The target, an AAA+-type ATPase of the SpoVK/Ycf46/Vps4 family from Actinoplanes lobatus: MSATLLRLPAIELLSPWAGEAERMIRDIFVKARQTSPSIVLIDDLDRLTAGDPDLVRRLLAQVDNEMTQLTYATAASVIVTARTGGLPPAVRHDPLFSDVVELGLPSSTEIRTVVQRRLAPYLDGEVTADELAAELRDRSIGEALRVCDDALTGALWDEPDHPVVRKQHLITALDRATHTRTTSPEEDELSV

The starting design, a 63-residue minibinder: MSDDEREAAIQEVVARVVRRFAEAPAAARSEEEARRLQVKAAQETTLIIEDDDGPYHIRITRR

Predicted complex (target, then binder):
């Protein structure tokens, strides 16, 4: 099953002309009806609150009105994105939102679980999963997995038959991750 | 790469929404009922809240 994704960056809703933002929302719902099943993605809605917090409420009311007017023939869903600090609580708790999905950094417990799952067979008690997870604080799950995999690769180079992940393997993997972030690919390719 | 991770997370939420309304007609007894259940399941609004502090991990809370 596939759906048409109709993307509307919220910044395009900024207009000095009265009613223009509401018209843009109405127009994207006209398209959503034509391309059902559809998902209307309104991106970065919190960017509109800096100047006029009532604007966001009015736009969400327009979205609610358009959703209410959909017929049984239209499978259309709305997804809105916003930063945590950018929406007032009354807006974040608007009953229009049936689902709330949080995107953010994993907790220390989540990082520890990832490290335990990935590396526990390769630890011999000298370095614990808790110690490795502490080095991965404030990193995404994807980055933590990449660092764990790089560390295991280093252990495999040192002892292919019985790899043991040690602190130096993690330190090397973290240095590689940091170097990749701060160095442009063009600079990495320079001859020396 | 945080922009690529953000987009991947948004696409995962999109896929989850699509799966929700694709699975809604499982209990339907006719093709017409299946369509109605799918449409009803699709007509919902999801808020994605992004942590201000960087790369993304998805945590889902239903109301």
């Amino acid at each position: 099953m596939s759906a048409t994704l109709l993307r509307l960056p919220a910044i395009e809703l900024l207009s000095p002309w009265a009613g223009e933002a509401e018209r843009m929302i109405r127009d994207i719902f006209v398209k959503a009806r034509q391309t059902s099943p559809s998902i209307v993605l309104i991106d970065d809605l919190d960017r509109l609150t800096a100047g006029d917090p009532d604007l966001v409420r009015r736009l969400l009311a327009q979205v609610d009105n358009e959703m209410t007017q959909l017929t049984y023939a239209t499978a259309a869903s709305v997804i809105v994105t916003a930063r945590t600090g950018g929406l007032p609580p009354a807006v974040r708790h608007d009953p229009l939102f049936s689902d709330v999905v949080e995107l953010g950094l994993p907790s220390s417990t989540e990082i520890r679980t990832v490290v335990q799952r990935r590396l526990a067979p390769y630890l011999d008690g000298e370095v614990t999963a808790d110690e490795l997870a502490a080095e991965l604080r404030d990193r995404s799950i994807g980055e933590a997995l990449r660092v764990c995999d790089d560390a295991l690769t280093g252990a495999l180079w040192d002892e292919p038959d019985h790899p043991v992940v040690r602190k130096q393997h993690l330190i090397t993997a973290l240095d590689r991750a940091t170097h990749t972030r701060t160095t442009s690919p063009e600079e990495d390719e320079l001859s020396v | 790469m945080s922009d690529d991770e953000r987009e991947a997370a948004i696409q995962e939420v999109v896929a989850r929404v699509v799966r929700r309304f694709a699975e809604a007609p499982a209990a339907a007894r006719s093709e017409e009922e299946a369509r109605r259940l799918q449409v009803k399941a699709a007509q919902e609004t999801t808020l994605i809240i992004e942590d201000d502090d960087g790369p993304y991990h998805i945590r889902i809370t239903r109301r």

The site centres on the target's largely hydrophobic strands Ala76–Arg83 and Asp99–Gly104. The binder's first strand runs between them, pairing with their backbones, and its second follows the other edge of Asp99–Gly104. Its helices cover nearby surfaces, including the target's Leu70–Ala75 loop.

All structures, and all effects on binding, are computed rather than measured. Each design is made from the running best, initially the starting design.

## Design 1

Is I48V predicted to be better, worse or a tie? A tie. In the binder's first strand, Ile48 rests against target Ile79, Thr81 and Leu103, whereas the shorter valine only grazes target Val80 and Val101. New hydrogen bonds from elsewhere in the binder to target Gly104 and Leu105 may compensate. The starting design stays.

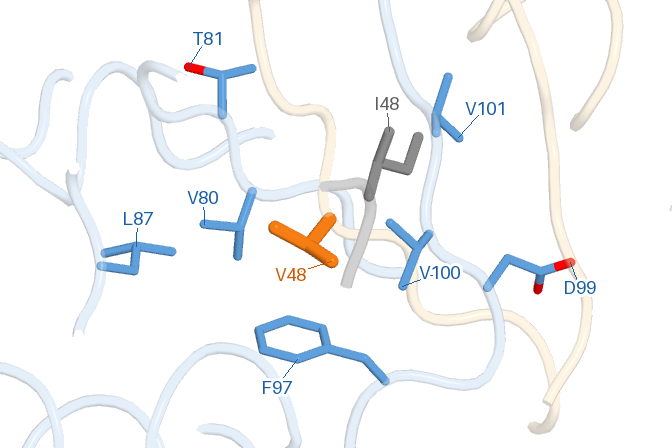
I48V near target Val80, Thr81 and Val101, with the old side chain gray, the new one orange and target residues blue. In every panel, a dashed line is a polar contact in that particular model; some don't hold up in repeat predictions, and the text doesn't count them.

## Design 2

Would one expect T45N/L47P to bind less well than the running best? Yes, weaker binding is expected. Binder Thr45, just before the first strand, lies against target Val78, Leu96 and Phe97; asparagine makes only a backbone hydrogen bond to target Ser77. Proline, which has no backbone NH, trades Leu47's pairing with target Asp99 and Val101 for a bond to Val80. Either loss could matter, and neither substitution is kept.

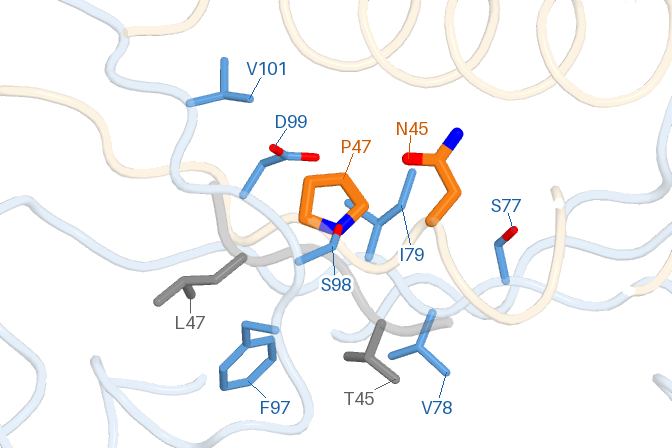
T45N/L47P with target Val78, Phe97, Asp99 and Val101.

## Design 3

Is predicted binding lower or higher after R20Q/R59S? Neither; it is essentially the same. In the binder's first helix, Gln20 gives up a salt bridge to target Asp99. In its second strand, Ser59 loses bridges to target Glu102 and Glu110 but keeps its backbone pairing. These charge pairs seem dispensable, and the running best is unchanged.

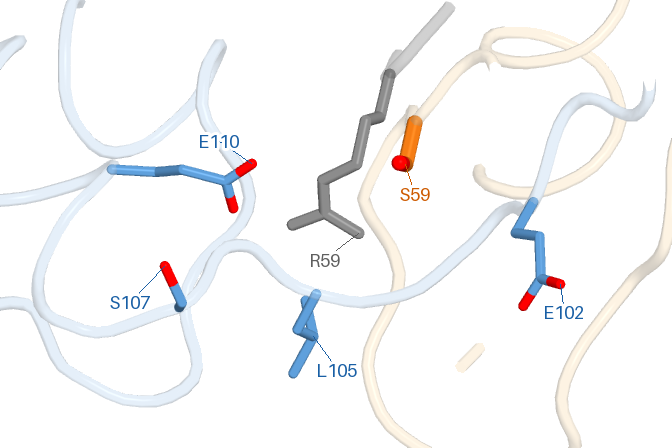
R59S beside target Glu102 and Glu110.

## Design 4

Which describes H57F: better, worse or a tie? Better, by prediction, and it becomes the running best. In the binder's second strand, His57 touches target Pro106, Glu110 and Ile141. Phenylalanine keeps the backbone bond to target Gly104 and lies along Gly104, Leu105 and Pro106, a stretch that plausibly suits a nonpolar ring.

The binder's first strand also slips by one residue in this model, putting Thr46 where Thr45 was, so the gain may not be purely local.

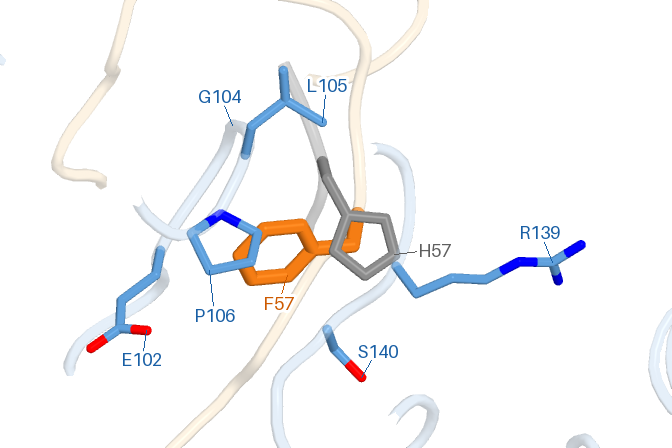
H57F near target Gly104, Leu105 and Pro106, with the old binder laid onto the new pose.

## Design 5

Should Q43R be expected to weaken binding? Yes, weaker binding is predicted. Gln43, in the binder's second helix, touches target Leu70 and hydrogen-bonds to the target backbone at Thr71, Thr74 and Ala76. Arginine reaches target Met67 but loses the Ala76 bond, while binder Thr45 unpairs from target Val78. That loosening near the first strand may be the cost. Glutamine stays.

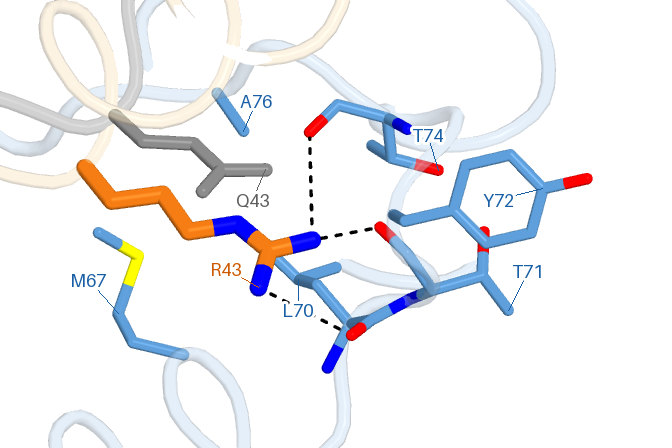
Q43R among target Met67, Leu70 and Ala76.

## Design 6

Does Q43V/R59H lower or raise predicted binding? It lowers it greatly, and is discarded. The model finds no reliable placement for the binder, so there are no new contacts to read. Valine cannot make the side-chain hydrogen bonds that Gln43 offers the target loop, and histidine may fit target Glu102 differently from Arg59, but this design cannot separate the effects.

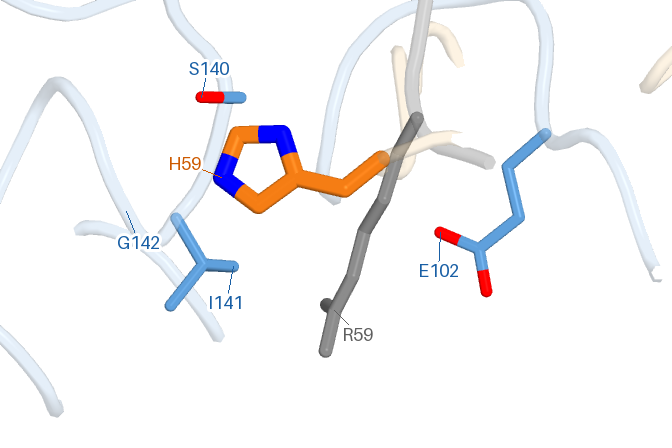
R59H near target Glu102, with the variant laid onto the earlier design's pose.

## Design 7

Does E7D come out better, worse or tied? Tied, in the computation. Glu7 in the binder's first helix forms a salt bridge with target Arg7. Aspartate has the same charge but less reach, and makes no lasting contact. The bridge apparently adds little, and the running best stands.

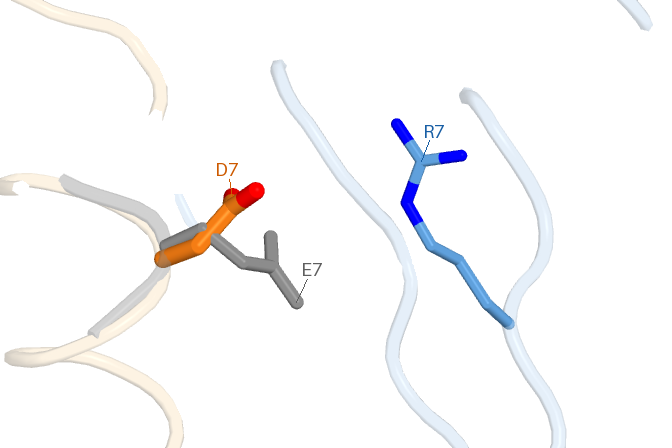
E7D and target Arg7.

## Design 8

Is T46F/P55I expected to bind less well than the running best? Yes, weaker binding is predicted. Binder Thr46 nestles among target Val78, Leu96 and Phe97. Phenylalanine instead lies on target Ile79 and Asp99, with the backbone pairing of the starting design, which suggests the ring is too large for that niche. In the binder's loop, Ile55 exchanges target Leu105 for Gly142, which may also contribute. Both substitutions are dropped.

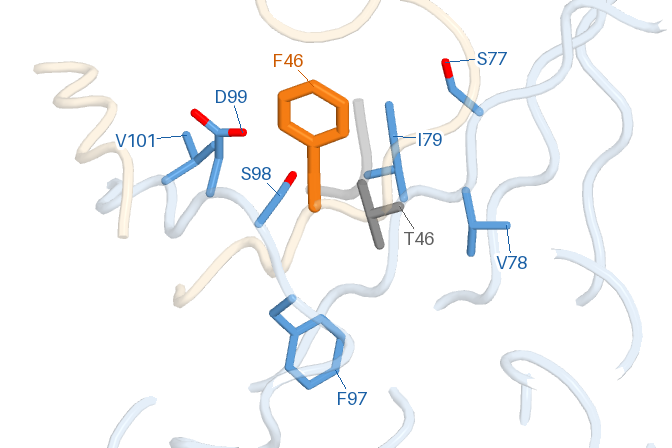
T46F with target Val78, Ile79, Phe97 and Asp99.

## Design 9

Is modelled binding lower or higher after Q43W/D53E? Much lower, so neither is kept. Binder Trp43 spreads over target Leu70, Thr71 and Tyr72 but loses the hydrogen bonds to Thr71 and Ala76, and the binder shifts. Its loop position 53 goes from no stable contact to brushing target Leu105. The bulky tryptophan is the likelier cause, though it is not tested alone.

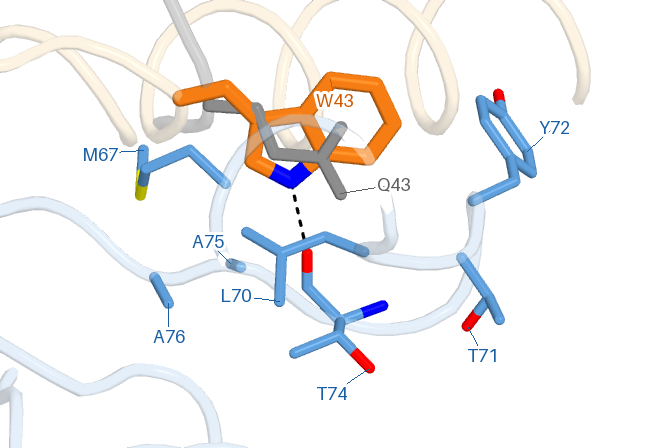
Q43W beside target Leu70, Thr71 and Tyr72.

## Design 10

How does A42S/D51L rate: better, worse or a tie? Worse, by prediction. In the binder's second helix, Ser42 still touches target Ala75 and Ala76, but hydrogen-bonds to Ala76 in place of Ser77. In its first strand, Leu51 keeps the pairing with target Ala82 and Thr84 and adds contact with Leu103. Binder Leu47 and Ile49 lose touch with target Val101, but the contacts give no clear cause. The running best stays.

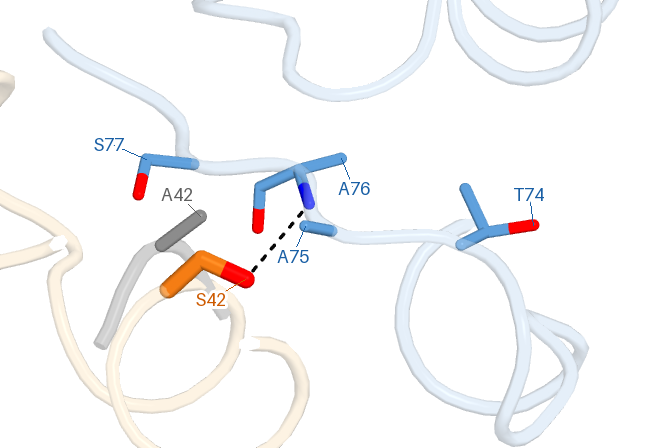
A42S with target Ala75, Ala76 and Ser77.

## Design 11

Is E7D/T61Y expected to bind less well than the running best? No, comparable binding is expected. Binder Asp7 again loses the bridge to target Arg7. Tyr61, in the binder's second strand, keeps threonine's pairing with target Val100 and adds packing and a hydrogen bond with Glu102. These bring no evident net benefit, and the pair is not adopted.

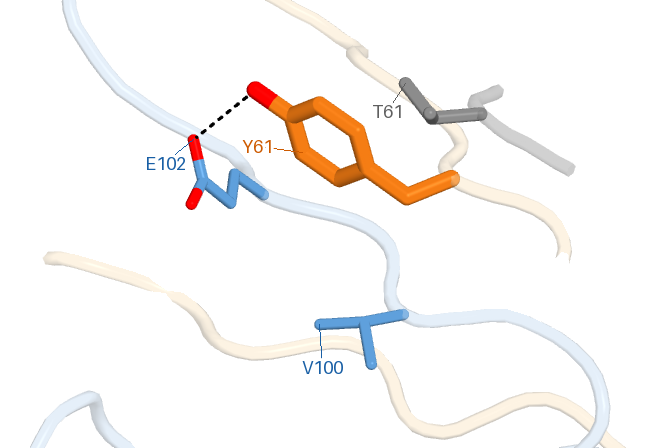
T61Y beside target Val100 and Glu102.

## Design 12

Does computed binding fall or rise with R16E/R59H? Neither, so the running best remains. Position 16 in the binder's first helix has no lasting target contact with either charge. His59 keeps the backbone bond to target Glu102 but loses arginine's packing there. This tolerance points to Q43V as the likelier problem in design 6.

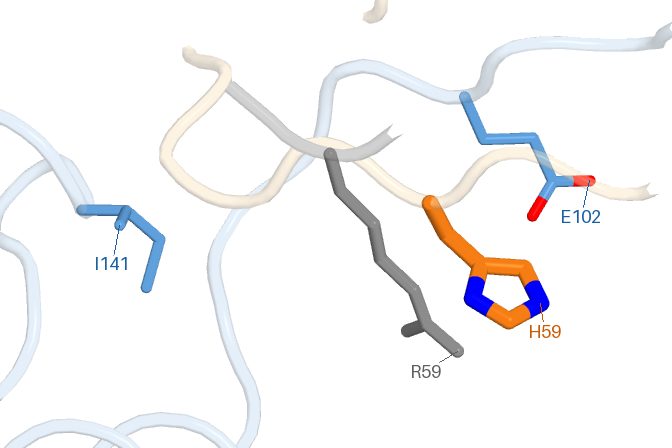
R59H with target Glu102 and Ile141.

## Design 13

Is T46N/T61I better, worse or a tie? It is predicted to be better, and becomes the running best. Binder Asn46 stays among target Val78, Leu96 and Phe97, and its amide adds hydrogen bonds to the backbone of Val78 and Leu96. Binder Ile61 remains paired with target Val100 and now leans on Glu102. Satisfying backbone groups in a hydrophobic niche is a plausible gain, but neither substitution can be credited alone.

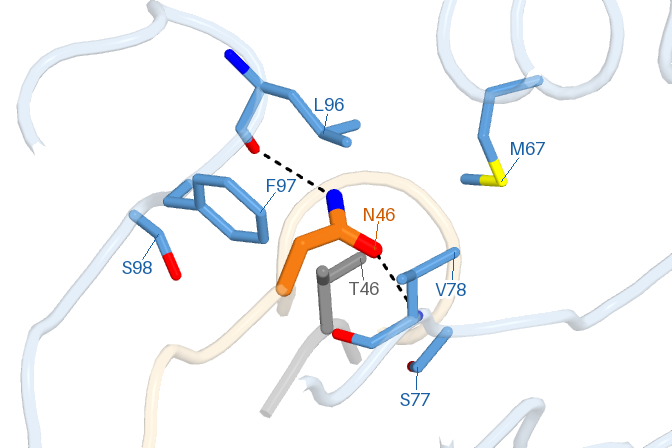
T46N among target Val78, Leu96, Phe97 and Ser98.

## Design 14

Would one expect L47P/Y56F to weaken binding? Yes, far weaker binding is predicted, with no dependable model of the complex. In the running best, which stays, binder Leu47 pairs with target Val78 and Val80, and the binder's loop residue Tyr56 touches target Leu103. Proline probably disrupts that strand pairing, in keeping with design 2, although it is never tested alone.

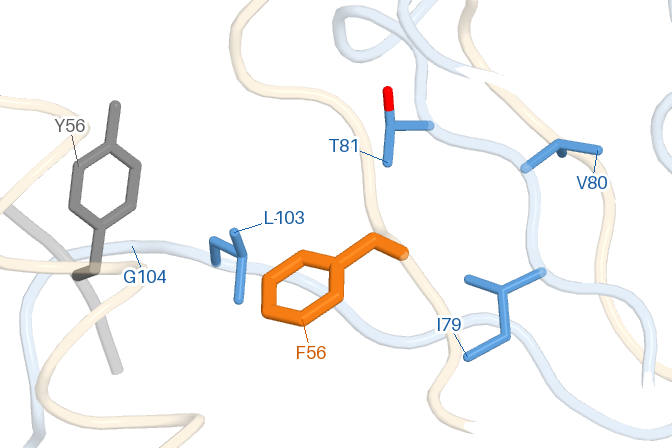
Y56F near target Leu103 and Gly104, with the variant laid onto the earlier design's pose.

## Design 15

Is predicted binding lower or higher after Q43R/Y56F? Neither; it is about the same, and the pair is not kept. Binder Arg43 holds the bonds to target Thr71 and Thr74 and reaches Met67, but loses the Ala76 bond. Binder Phe56 touches target Leu105 instead of Leu103. That it is tolerated here further implicates proline in design 14.

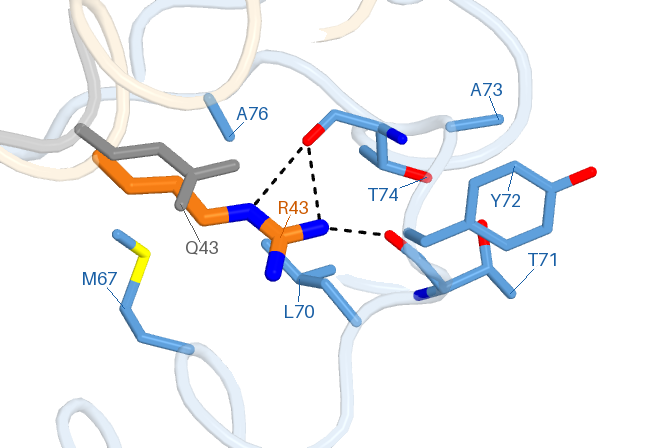
Q43R with target Met67, Thr71 and Thr74.

## Design 16

Is Q43R alone better, worse or a tie against this running best? A predicted tie, so glutamine stays. Arginine keeps the contacts with target Leu70, Thr71 and Thr74 and again loses the Ala76 bond, so that loss alone cannot explain design 5. Perhaps the binder's strands, now carrying Asn46 and Ile61, are harder to loosen.

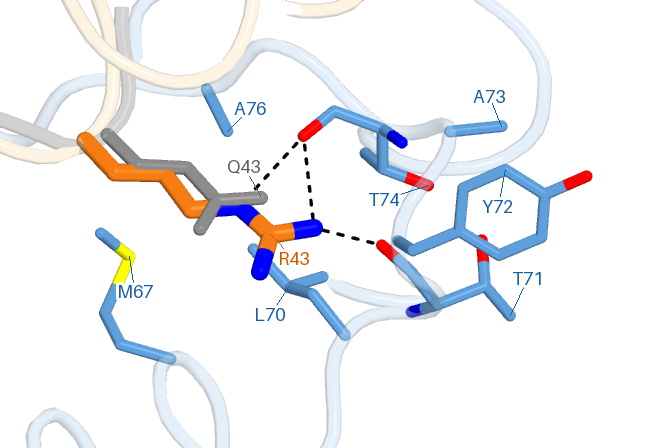
Q43R beside target Leu70, Thr71, Thr74 and Ala76.

## Design 17

Is M1F/N46D expected to bind less well than the running best? Yes, far weaker binding is predicted, and no trustworthy pose emerges. Binder Met1 has no stable target contact, so suspicion falls on position 46. Aspartate cannot donate asparagine's hydrogen bonds to the backbone of target Val78 and Leu96, and would put a charge among hydrophobic residues. Neither substitution is kept.

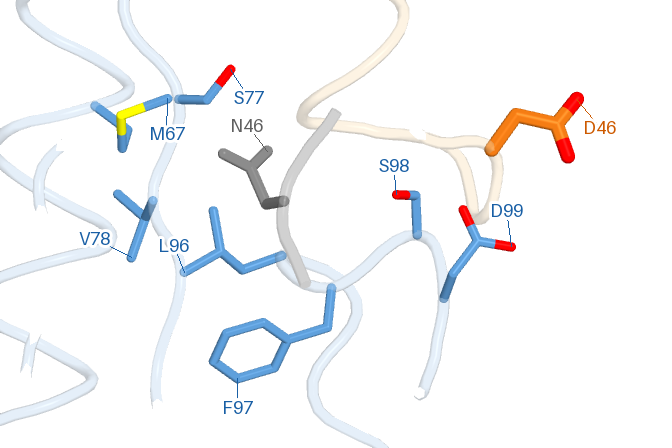
N46D near target Val78, Leu96 and Phe97, with the variant laid onto the earlier design's pose.

## What this target wants

The overall best is design 13, which carries T46N/H57F/T61I and is predicted to bind far better than the start.

Its sequence: MSDDEREAAIQEVVARVVRRFAEAPAAARSEEEARRLQVKAAQETNLIIEDDDGPYFIRIIRR

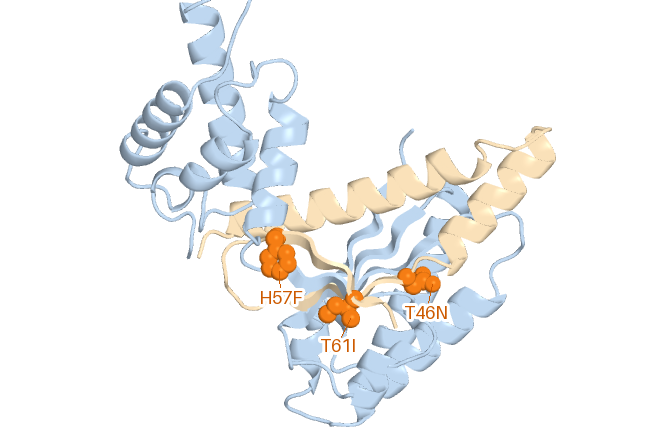
The whole final complex, target pale blue and binder pale orange, with the side chains of T46N/H57F/T61I as orange spheres.

The predictions favor a binder whose positions 46–51 and 57–61 pair with the target's strands, with hydrophobic side chains at 47–49 covering target Ile79, Val80, Phe97 and Leu103. They favor a nonpolar ring at binder position 57, beside target Pro106. They also favor a small, neutral hydrogen-bond donor at binder position 46 together with isoleucine at 61. Binder position 43 appears to need a long polar side chain that bonds to the target's loop backbone: glutamine serves, while arginine is tolerated only in some contexts.

The predictions argue against proline at binder position 47, phenylalanine or aspartate at 46, valine or tryptophan at 43, and A42S/D51L, though each warning rests on paired substitutions. Binder positions 7, 16, 20 and 59 accept the replacements tried with little apparent cost, suggesting that backbone pairing and close fit matter more here than the salt bridges tested.